Student: The target is a jacalin-type lectin domain-containing protein from Lotharella globosa, with this sequence: MFCPNLLDVAVTGTHVERHDLGSITGRDFRDLYCMWTYNTEIEFDGDLVGLATGFTTAYSPGNCVEDVSQVTSASFASELRFAGSLMENGTAKDFTSPLEYIGKVDELGDISGGKFIFTEGALGSLLVDGVYGGNGTYEGEIAIDDVFVV

The starting nanobody, numbered sequentially rather than by an antibody scheme, is: QVQLVESGGGLVQAGGSLRLSCAVSGRTLDVAAVGWFRQAPGKEREFVATIRWGFGATLYADSVKGRFTISRDTAKNMVFLQMNSLKIEDTALYYCAVAETVTKDFDTSPSDYDYWGQGTQVTVSS

Backbone model:
Amino acid sequence: MFCPNLLDVAVTGTHVERHDLGSITGRDFRDLYCMWTYNTEIEFDGDLVGLATGFTTAYSPGNCVEDVSQVTSASFASELRFAGSLMENGTAKDFTSPLEYIGKVDELGDISGGKFIFTEGALGSLLVDGVYGGNGTYEGEIAIDDVFVV
Amino acid sequence: QVQLVESGGGLVQAGGSLRLSCAVSGRTLDVAAVGWFRQAPGKEREFVATIRWGFGATLYADSVKGRFTISRDTAKNMVFLQMNSLKIEDTALYYCAVAETVTKDFDTSPSDYDYWGQGTQVTVSS
């Protein structure tokens, strides 16, 4: 039976991204791209409070370079799992959900076109702004699935 | 916790070059940027250069632009400062430092950095 009353909740807040360069690996794709992979954590504060953990795949033009500071742009996708709470009117609603995080990193290290996308446990997408691997903000709407009710 | 160890300092003639290294260890997930600062005797600690830890941009103090280059080796968790065309006024104790968080404004104040190394001395002679 389809649950008809998942109401979207407006959320705003801050995030801190941590990308573990100690876990980074690079792989060339036929002189066209370097595919980077590394572990990622994102702390949420504000209307969402919690931690998302997992890994990121990023693509930069050309072959992999030894000095990552030479990479001036990349597209990325993170596969994460959020665990935490939605804070609404002073109350906390705990949940977990897969979280996709997609966007681009520009030449200044800033996030461009960033989105947090929830597809289970919660549903919705949030616009993401800020510094890749640093501080930023999120805003949008999500609905939390109370499917644990039989 | 992040630990930082500088090396590569020494005595060099004006016009010469040195390469400083900063080994970053511990919880590298806590690293958002690495910066170099310097402190001459009787002066405050001043900004030299910074690099964002992910895919990141660099920023240099005006006094070192074109002469110094900050870089890193991802596989070794190392940050370097290549110092060319050294001047007597570059004589100082050089520190590397880590910031756990960064915003769109580059962090050029010592108070923006959370962890510090012990420093390595650079002395430039005439």
């Amino acid at each position: 039976m389809f649950c008809p009353n998942l109401l979207d909740v407006a959320v705003t807040g801050t995030h801190v991204e941590r990308h573990d360069l100690g876990s980074i690996t690079g792989r060339d794709f036929r002189d066209l791209y370097c595919m980077w992979t590394y572990n990622t954590e994102i702390e949420f504060d504000g209307d969402l409070v919690g931690l998302a953990t997992g890994f990121t795949t990023a693509y930069s033009p050309g072959n992999c370079v030894e000095d990552v500071s030479q990479v001036t742009s990349a597209s990325f996708a993170s596969e994460l799992r959020f665990a935490g709470s939605l804070m609404e009117n002073g109350t906390a609603k705990d949940f977990t959900s897969p979280l996709e995080y997609i966007g681009k990193v520009d030449e200044l290290g800033d996030i461009s076109g960033g989105k947090f996308i929830f597809t289970e446990g919660a549903l919705g997408s949030l616009l993401v702004d800020g510094v890749y691997g640093g501080n930023g903000t999120y805003e949008g709407e999500i609905a939390i699935d109370d499917v644990f009710v039989v | 916790q992040v630990q930082l160890v500088e090396s590569g300092g020494g005595l060099v003639q004006a016009g010469g070059s040195l390469r400083l290294s900063c080994a970053v260890s511990g919880r590298t997930l806590d690293v958002a940027a690495v910066g170099w600062f310097r402190q001459a005797p009787g002066k405050e600690r001043e900004f030299v250069a910074t690099i964002r830890w992910g895919f990141g941009a660099t920023l240099y103090a005006d006094s070192v632009k074109g002469r110094f280059t900050i870089s890193r080796d991802t596989a070794k968790n190392m940050v370097f400062l290549q110092m060319n065309s050294l001047k007597i006024e570059d004589t100082a104790l050089y520190y590397c430092a880590v910031a756990e968080t960064v915003t769109k404004d580059f962090d050029t104040s010592p108070s923006d950095y959370d962890y510090w190394g012990q420093g390595t001395q650079v002395t430039v002679s005439s």

Tutor: All structures and binding outcomes here are computational estimates, and none has been measured.

Student: What happens in the first round, with F55Y and T101Y in the binder?

Tutor: The pair ranks far lower, so the starting design remains the template. There, Phe55 in CDR2 sits in a hydrophobic target patch that includes Tyr38, Val68, Val71, Val105 and Tyr132, while Thr101 in CDR3 rests against the target's Asn135. The variant has no reliable pose. Burying a tyrosine hydroxyl in that patch may be costly, but either change could be responsible.

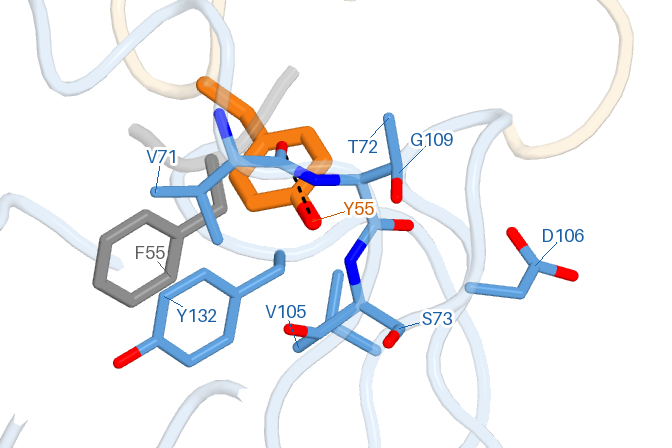
Binder change F55Y, with the old side chain in gray and the new in orange, among target residues in blue, including Val71, Val105 and Tyr132. Throughout, dashed lines are the polar contacts of just the one model drawn; the text follows the consensus of the predictions, so the two can differ.

Student: What about T28V in CDR1 with F106E in CDR3?

Tutor: They rank about level with the template, which stays. Valine cannot make Thr28's hydrogen bond to the target's Asp20, and Glu106 gives up only a faint contact with target Leu108. The binder also loses its contacts with target Glu41, while its Trp53 gains contact with target His19. These may offset each other, or simply matter little.

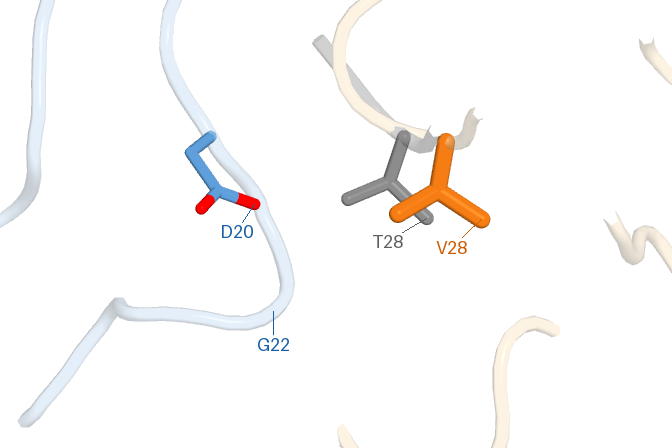
Binder change T28V beside the target's Asp20 and Gly22.

Student: And F55Y paired with F106G?

Tutor: That underperforms in silico and cannot be placed confidently. Binder Phe106 only grazes the target, and its replacement is tolerated in the previous round, so suspicion falls on Tyr55. Still, glycine could also loosen CDR3.

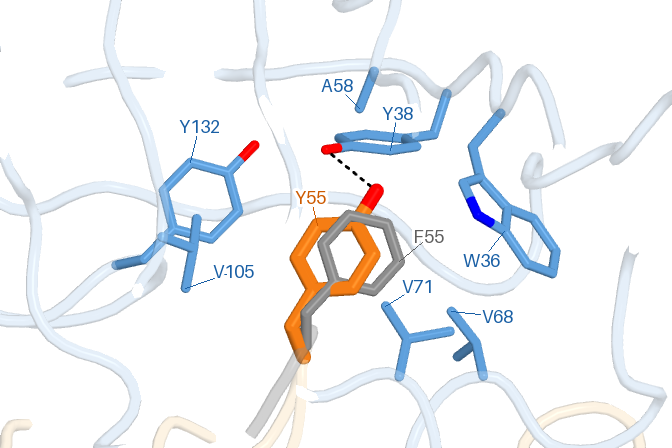
Binder change F55Y with the target's Trp36, Tyr38, Val68 and Tyr132.

Student: How do T28I and R52V fare?

Tutor: The calculation strongly disfavors them. In the template, Arg52 of CDR2 forms a salt bridge with the target's Asp110, hydrogen-bonds to its Leu108 backbone and lies against its Val131. Valine cannot supply those polar bonds, nor can isoleucine replace Thr28's hydroxyl. That may explain the drop, though there is no dependable pose to inspect.

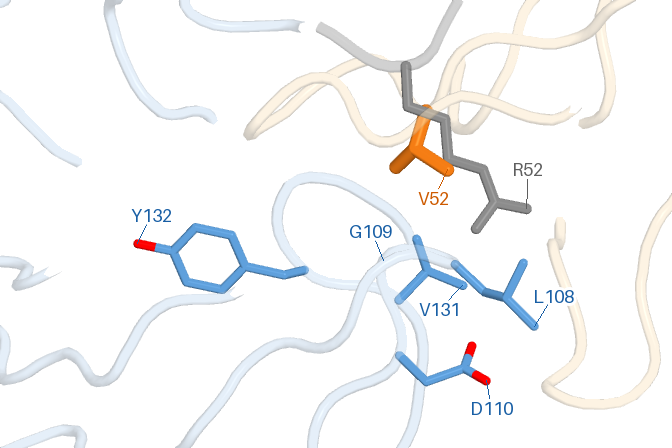
Binder change R52V near the target's Leu108, Asp110 and Val131.

Student: Suppose R52V comes with W53M instead?

Tutor: This is predicted to impair binding too. Besides losing the arginine, the binder loses the tryptophan ring that rests on target Leu21. Its placement is again uncertain. Both rounds hint that Arg52 is useful, but neither isolates it.

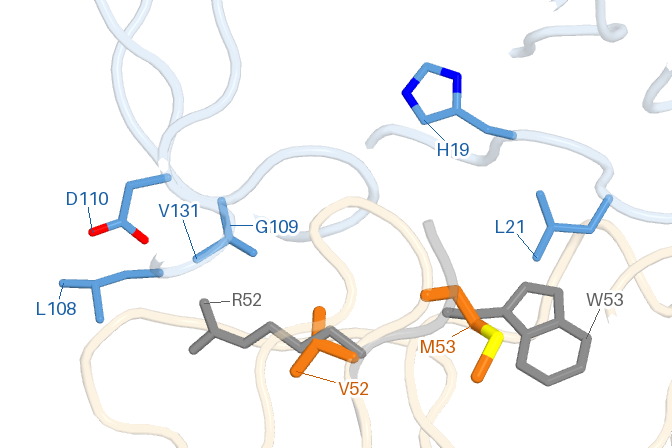
Binder changes R52V and W53M, laid onto the template's pose, near the target's His19, Leu21 and Asp110.

Student: What do G56R in CDR2 and T103P in CDR3 do?

Tutor: They make the design far less likely to bind, by the model. Gly56 only brushes the target's Ser69 and Val71, and Thr103 its Val131 and Asn135. With no trustworthy pose for the variant, contacts don't explain this. Arginine might crowd the interface, or proline might distort its loop.

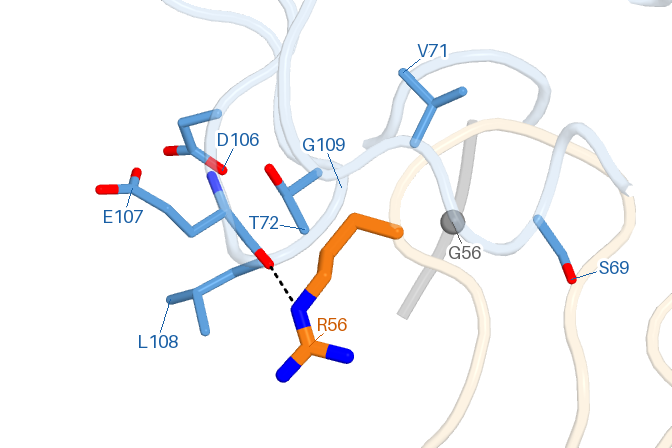
Binder change G56R near the target's Ser69, Val71 and Glu107.

Student: And A32V in CDR1 with A57V in CDR2?

Tutor: The variant ranks lower. Val32 reaches the target's Gly134, and Val57 touches its Gly109 as well as Leu108. However, CDR1 loses Arg27's salt bridge to target Glu41, Thr28's bond to target Asp20 and Leu29's contact with target His19. The added bulk may shift the binder at the expense of existing contacts.

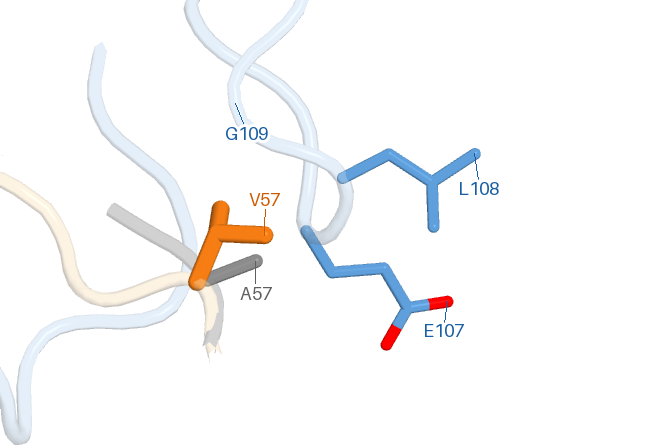
Binder change A57V beside the target's Glu107, Leu108 and Gly109.

Student: What comes of G54I, A57G and V102A together?

Tutor: They outperform the template in silico, and all are carried forward. Gly54 hardly meets the target, whereas Ile54 nestles against its His19, Leu21, Tyr38 and Tyr132. Gly57 trades packing on target Leu108 for a backbone hydrogen bond with Glu107. Ala102 lets go of target Val131 but keeps the backbone bond with Asn135, and binder Arg52 loses its salt bridge. Filling a largely hydrophobic space with isoleucine plausibly helps, though its share cannot be separated out.

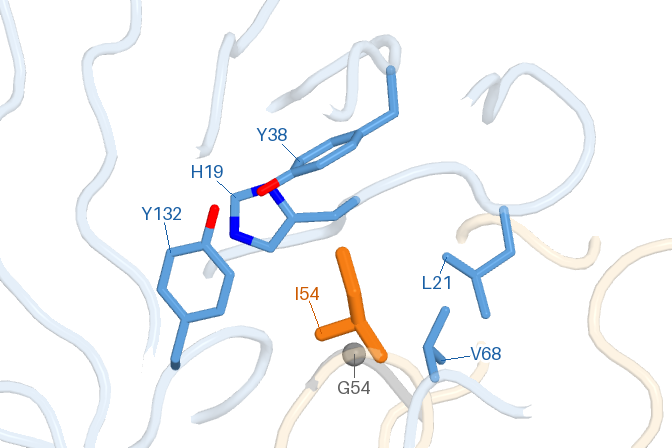
Binder change G54I among the target's His19, Leu21, Tyr38, Val68 and Tyr132.

Student: On that template, what about R52P and T103G?

Tutor: They are disfavored by the calculation. Pro52 gives up arginine's bond to the target's Leu108 backbone and its contact with Val131, and merely skims Ser69. Binder position 103 stays marginal. The losses at 52 are a reasonable explanation, although both changes could alter loop shape.

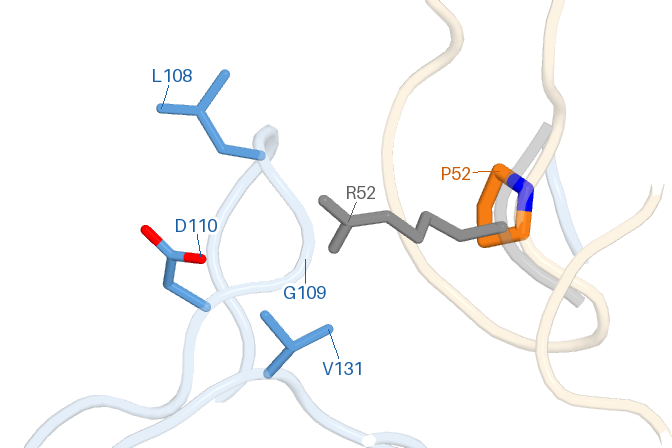
Binder change R52P near the target's Leu108, Asp110 and Val131.

Student: How does T28D do alongside F55Y?

Tutor: It ranks far lower, with no reliable pose. Asp28 would put a negative charge beside the target's Asp20, where threonine makes a hydrogen bond, and Tyr55 again brings a hydroxyl to the hydrophobic patch. Each Tyr55 variant so far falls behind, though always with another change present.

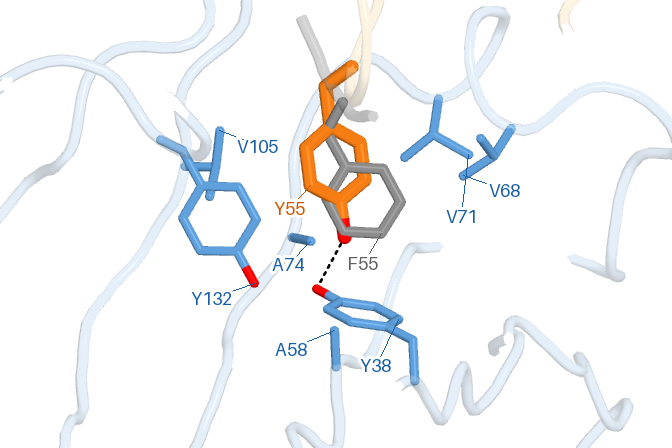
Binder change F55Y with the target's Tyr38, Val68, Val71 and Val105.

Student: What if CDR1 takes T28I, L29Y and A32L?

Tutor: Predicted binding is greatly impaired. Leu29 lies along the target's Arg18, His19, Asp20 and Glu41, but Tyr29 keeps only Asp20, and Ile28 has no stable contact. Leu32 does reach target Val131 and Gly133. Elsewhere, binder Gly57 and Thr74 lose hydrogen bonds while Gly56 gains a backbone bond. Tyrosine may fit poorly where leucine sits, but the changes are entangled.

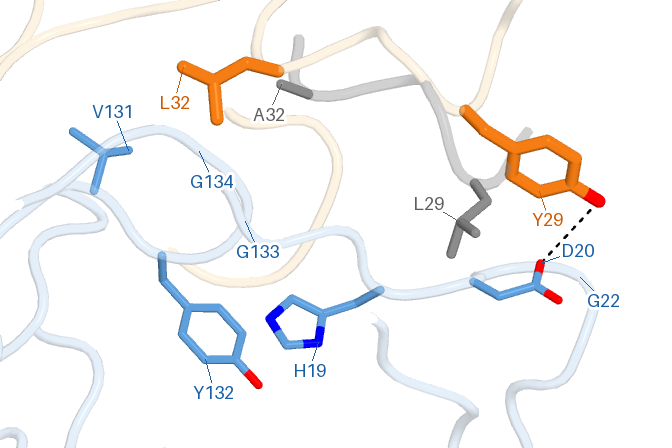
Binder changes L29Y and A32L near the target's His19, Asp20, Val131 and Gly133.

Student: And V34F with W53Q?

Tutor: The ranking is essentially unchanged, so neither is kept. Binder position 34 makes no steady contact with either side chain. Gln53 preserves tryptophan's contact with the target's Leu21 and adds a hydrogen bond to its His19 backbone, suggesting that the large ring is dispensable.

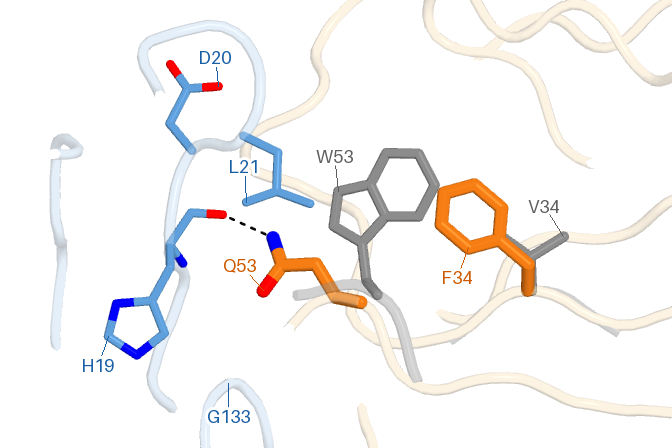
Binder changes W53Q and V34F, with the target's His19, Leu21 and Gly133.

Student: What about W53Q with G57A?

Tutor: This pair is favored by the calculation and becomes the template. Gln53 again bonds to the target's His19 backbone, and the restored Ala57 exchanges the bond with target Glu107 for packing on Leu108. Binder Arg52 regains its salt bridge, and framework Arg72 bonds through its backbone to target Ser69. These gains seem to outweigh Phe55 losing target Trp36 and Tyr38, and binder Asp73 nearing the like-charged target Asp67. Since Gln53 also appears in the level round, it cannot simply take the credit.

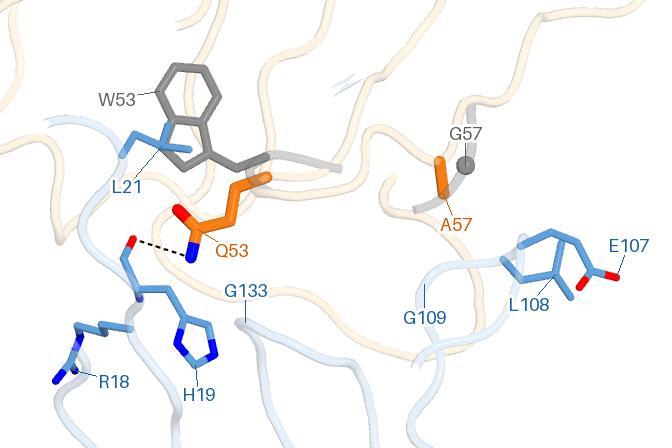
Binder changes W53Q and G57A near the target's His19, Leu21, Glu107 and Leu108.

Student: How do A32L and A99S turn out?

Tutor: The design is more likely to bind, by the model, and both join the template. Leu32 settles against the target's Gly134, where the lack of a side chain may leave room for it. Binder Asp30 gains a salt bridge with target Arg18, and Ala102 bonds further with target Asn135, while binder Thr28 and Thr101 lose their contacts. Ser99 in CDR3 has no steady target contact, so any effect is probably indirect. Leu32 also appears in the poorly ranked CDR1 variant, so its company evidently matters.

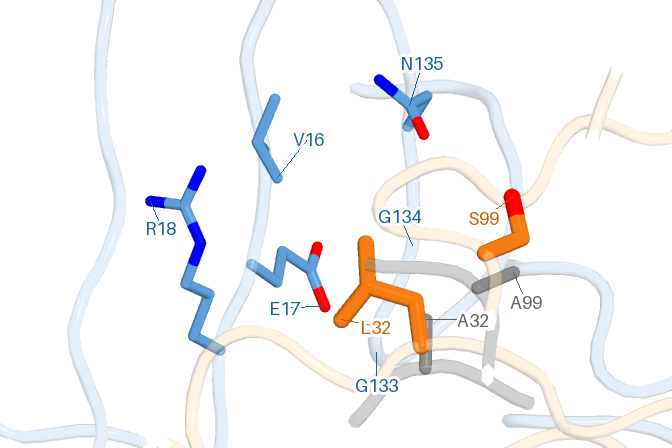
Binder changes A32L and A99S, with the target's Arg18, Gly134 and Asn135.

Student: What happens with L32Q, A102D and K104R?

Tutor: They underperform by a wide margin in silico. Gln32 adds a hydrogen bond to target Asn135, and Asp102 keeps the backbone pairing with it but loses the additional bond. Arg104 retains lysine's salt bridge to target Asp129 and adds another to Asp110, but leaves Val131. The contacts don't readily explain so large a drop. Perhaps stripping water from the new polar groups costs more than their bonds repay.

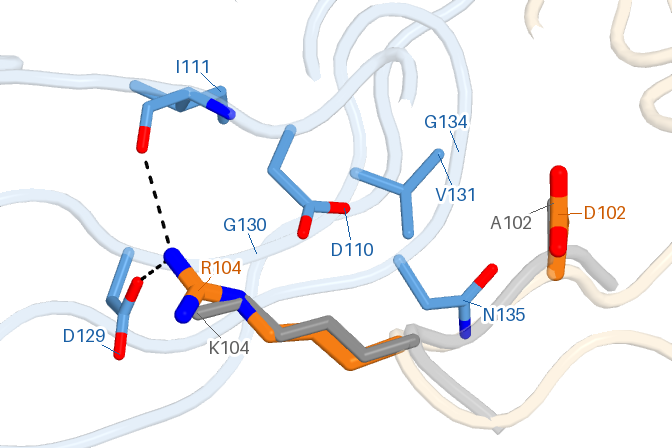
Binder changes K104R and A102D near the target's Asp110, Asp129, Val131 and Asn135.

Student: And I54V with G56T?

Tutor: That ranks lower, and the template stands. The shorter Val54 keeps the target's His19, Leu21 and Tyr132 but no longer reaches its Ile24, Tyr38 or Val68. Thr56 adds hydrogen bonds to the target backbone at Ser69 and Val71, while binder Thr74 loses its backbone bond to target Asp67. The new bonds apparently fail to make up for the losses.

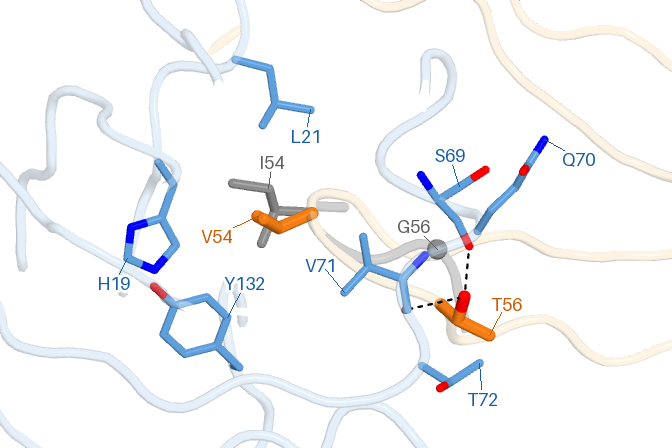
Binder changes I54V and G56T near the target's His19, Leu21, Ser69, Val71 and Tyr132.

Student: Which design is best overall?

Tutor: The current template, carrying A32L, W53Q, G54I, A99S and V102A. It ranks far higher than the start and has a confidently predicted interface: QVQLVESGGGLVQAGGSLRLSCAVSGRTLDVLAVGWFRQAPGKEREFVATIRQIFGATLYADSVKGRFTISRDTAKNMVFLQMNSLKIEDTALYYCAVSETATKDFDTSPSDYDYWGQGTQVTVSS

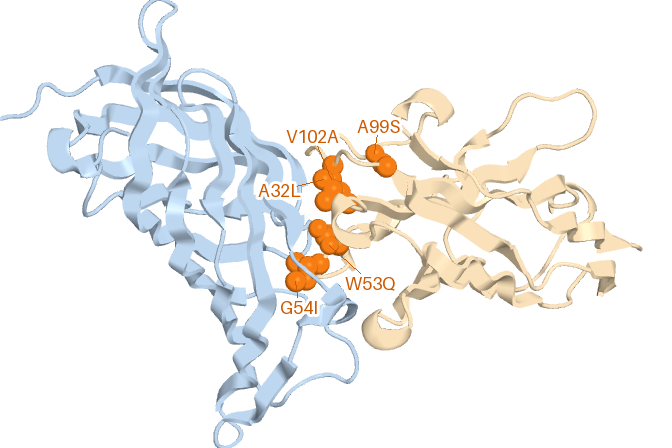
The whole final complex, with the target in pale blue, the binder in pale orange and side chains that differ from the start as orange spheres.

Student: So what does this target want from a binder?

Tutor: The predictions favor a hydrophobic center in CDR2: isoleucine at 54 against the target's Leu21, Tyr38 and Tyr132, and phenylalanine at 55 against its Val68, Val71 and Val105. Nearby they favor arginine at 52, glycine at 56 and alanine at 57, and accept glutamine at 53. In CDR1, Leu29 and Leu32 provide packing, and Asp30 pairs with target Arg18. In CDR3, a small Ala102 suffices for backbone bonding to target Asn135, and Lys104 pairs with target Asp129. Framework Arg72 and Thr74 hold the target's stretch from Asp67 to Ser69.

The calculation disfavors designs with tyrosine at 55 or 29, without Arg52, with larger residues at 56, or with Gln32, Asp102 and Arg104 together. Every round combines changes, so these preferences are inferences, but they suggest preserving close nonpolar packing before adding polar bonds.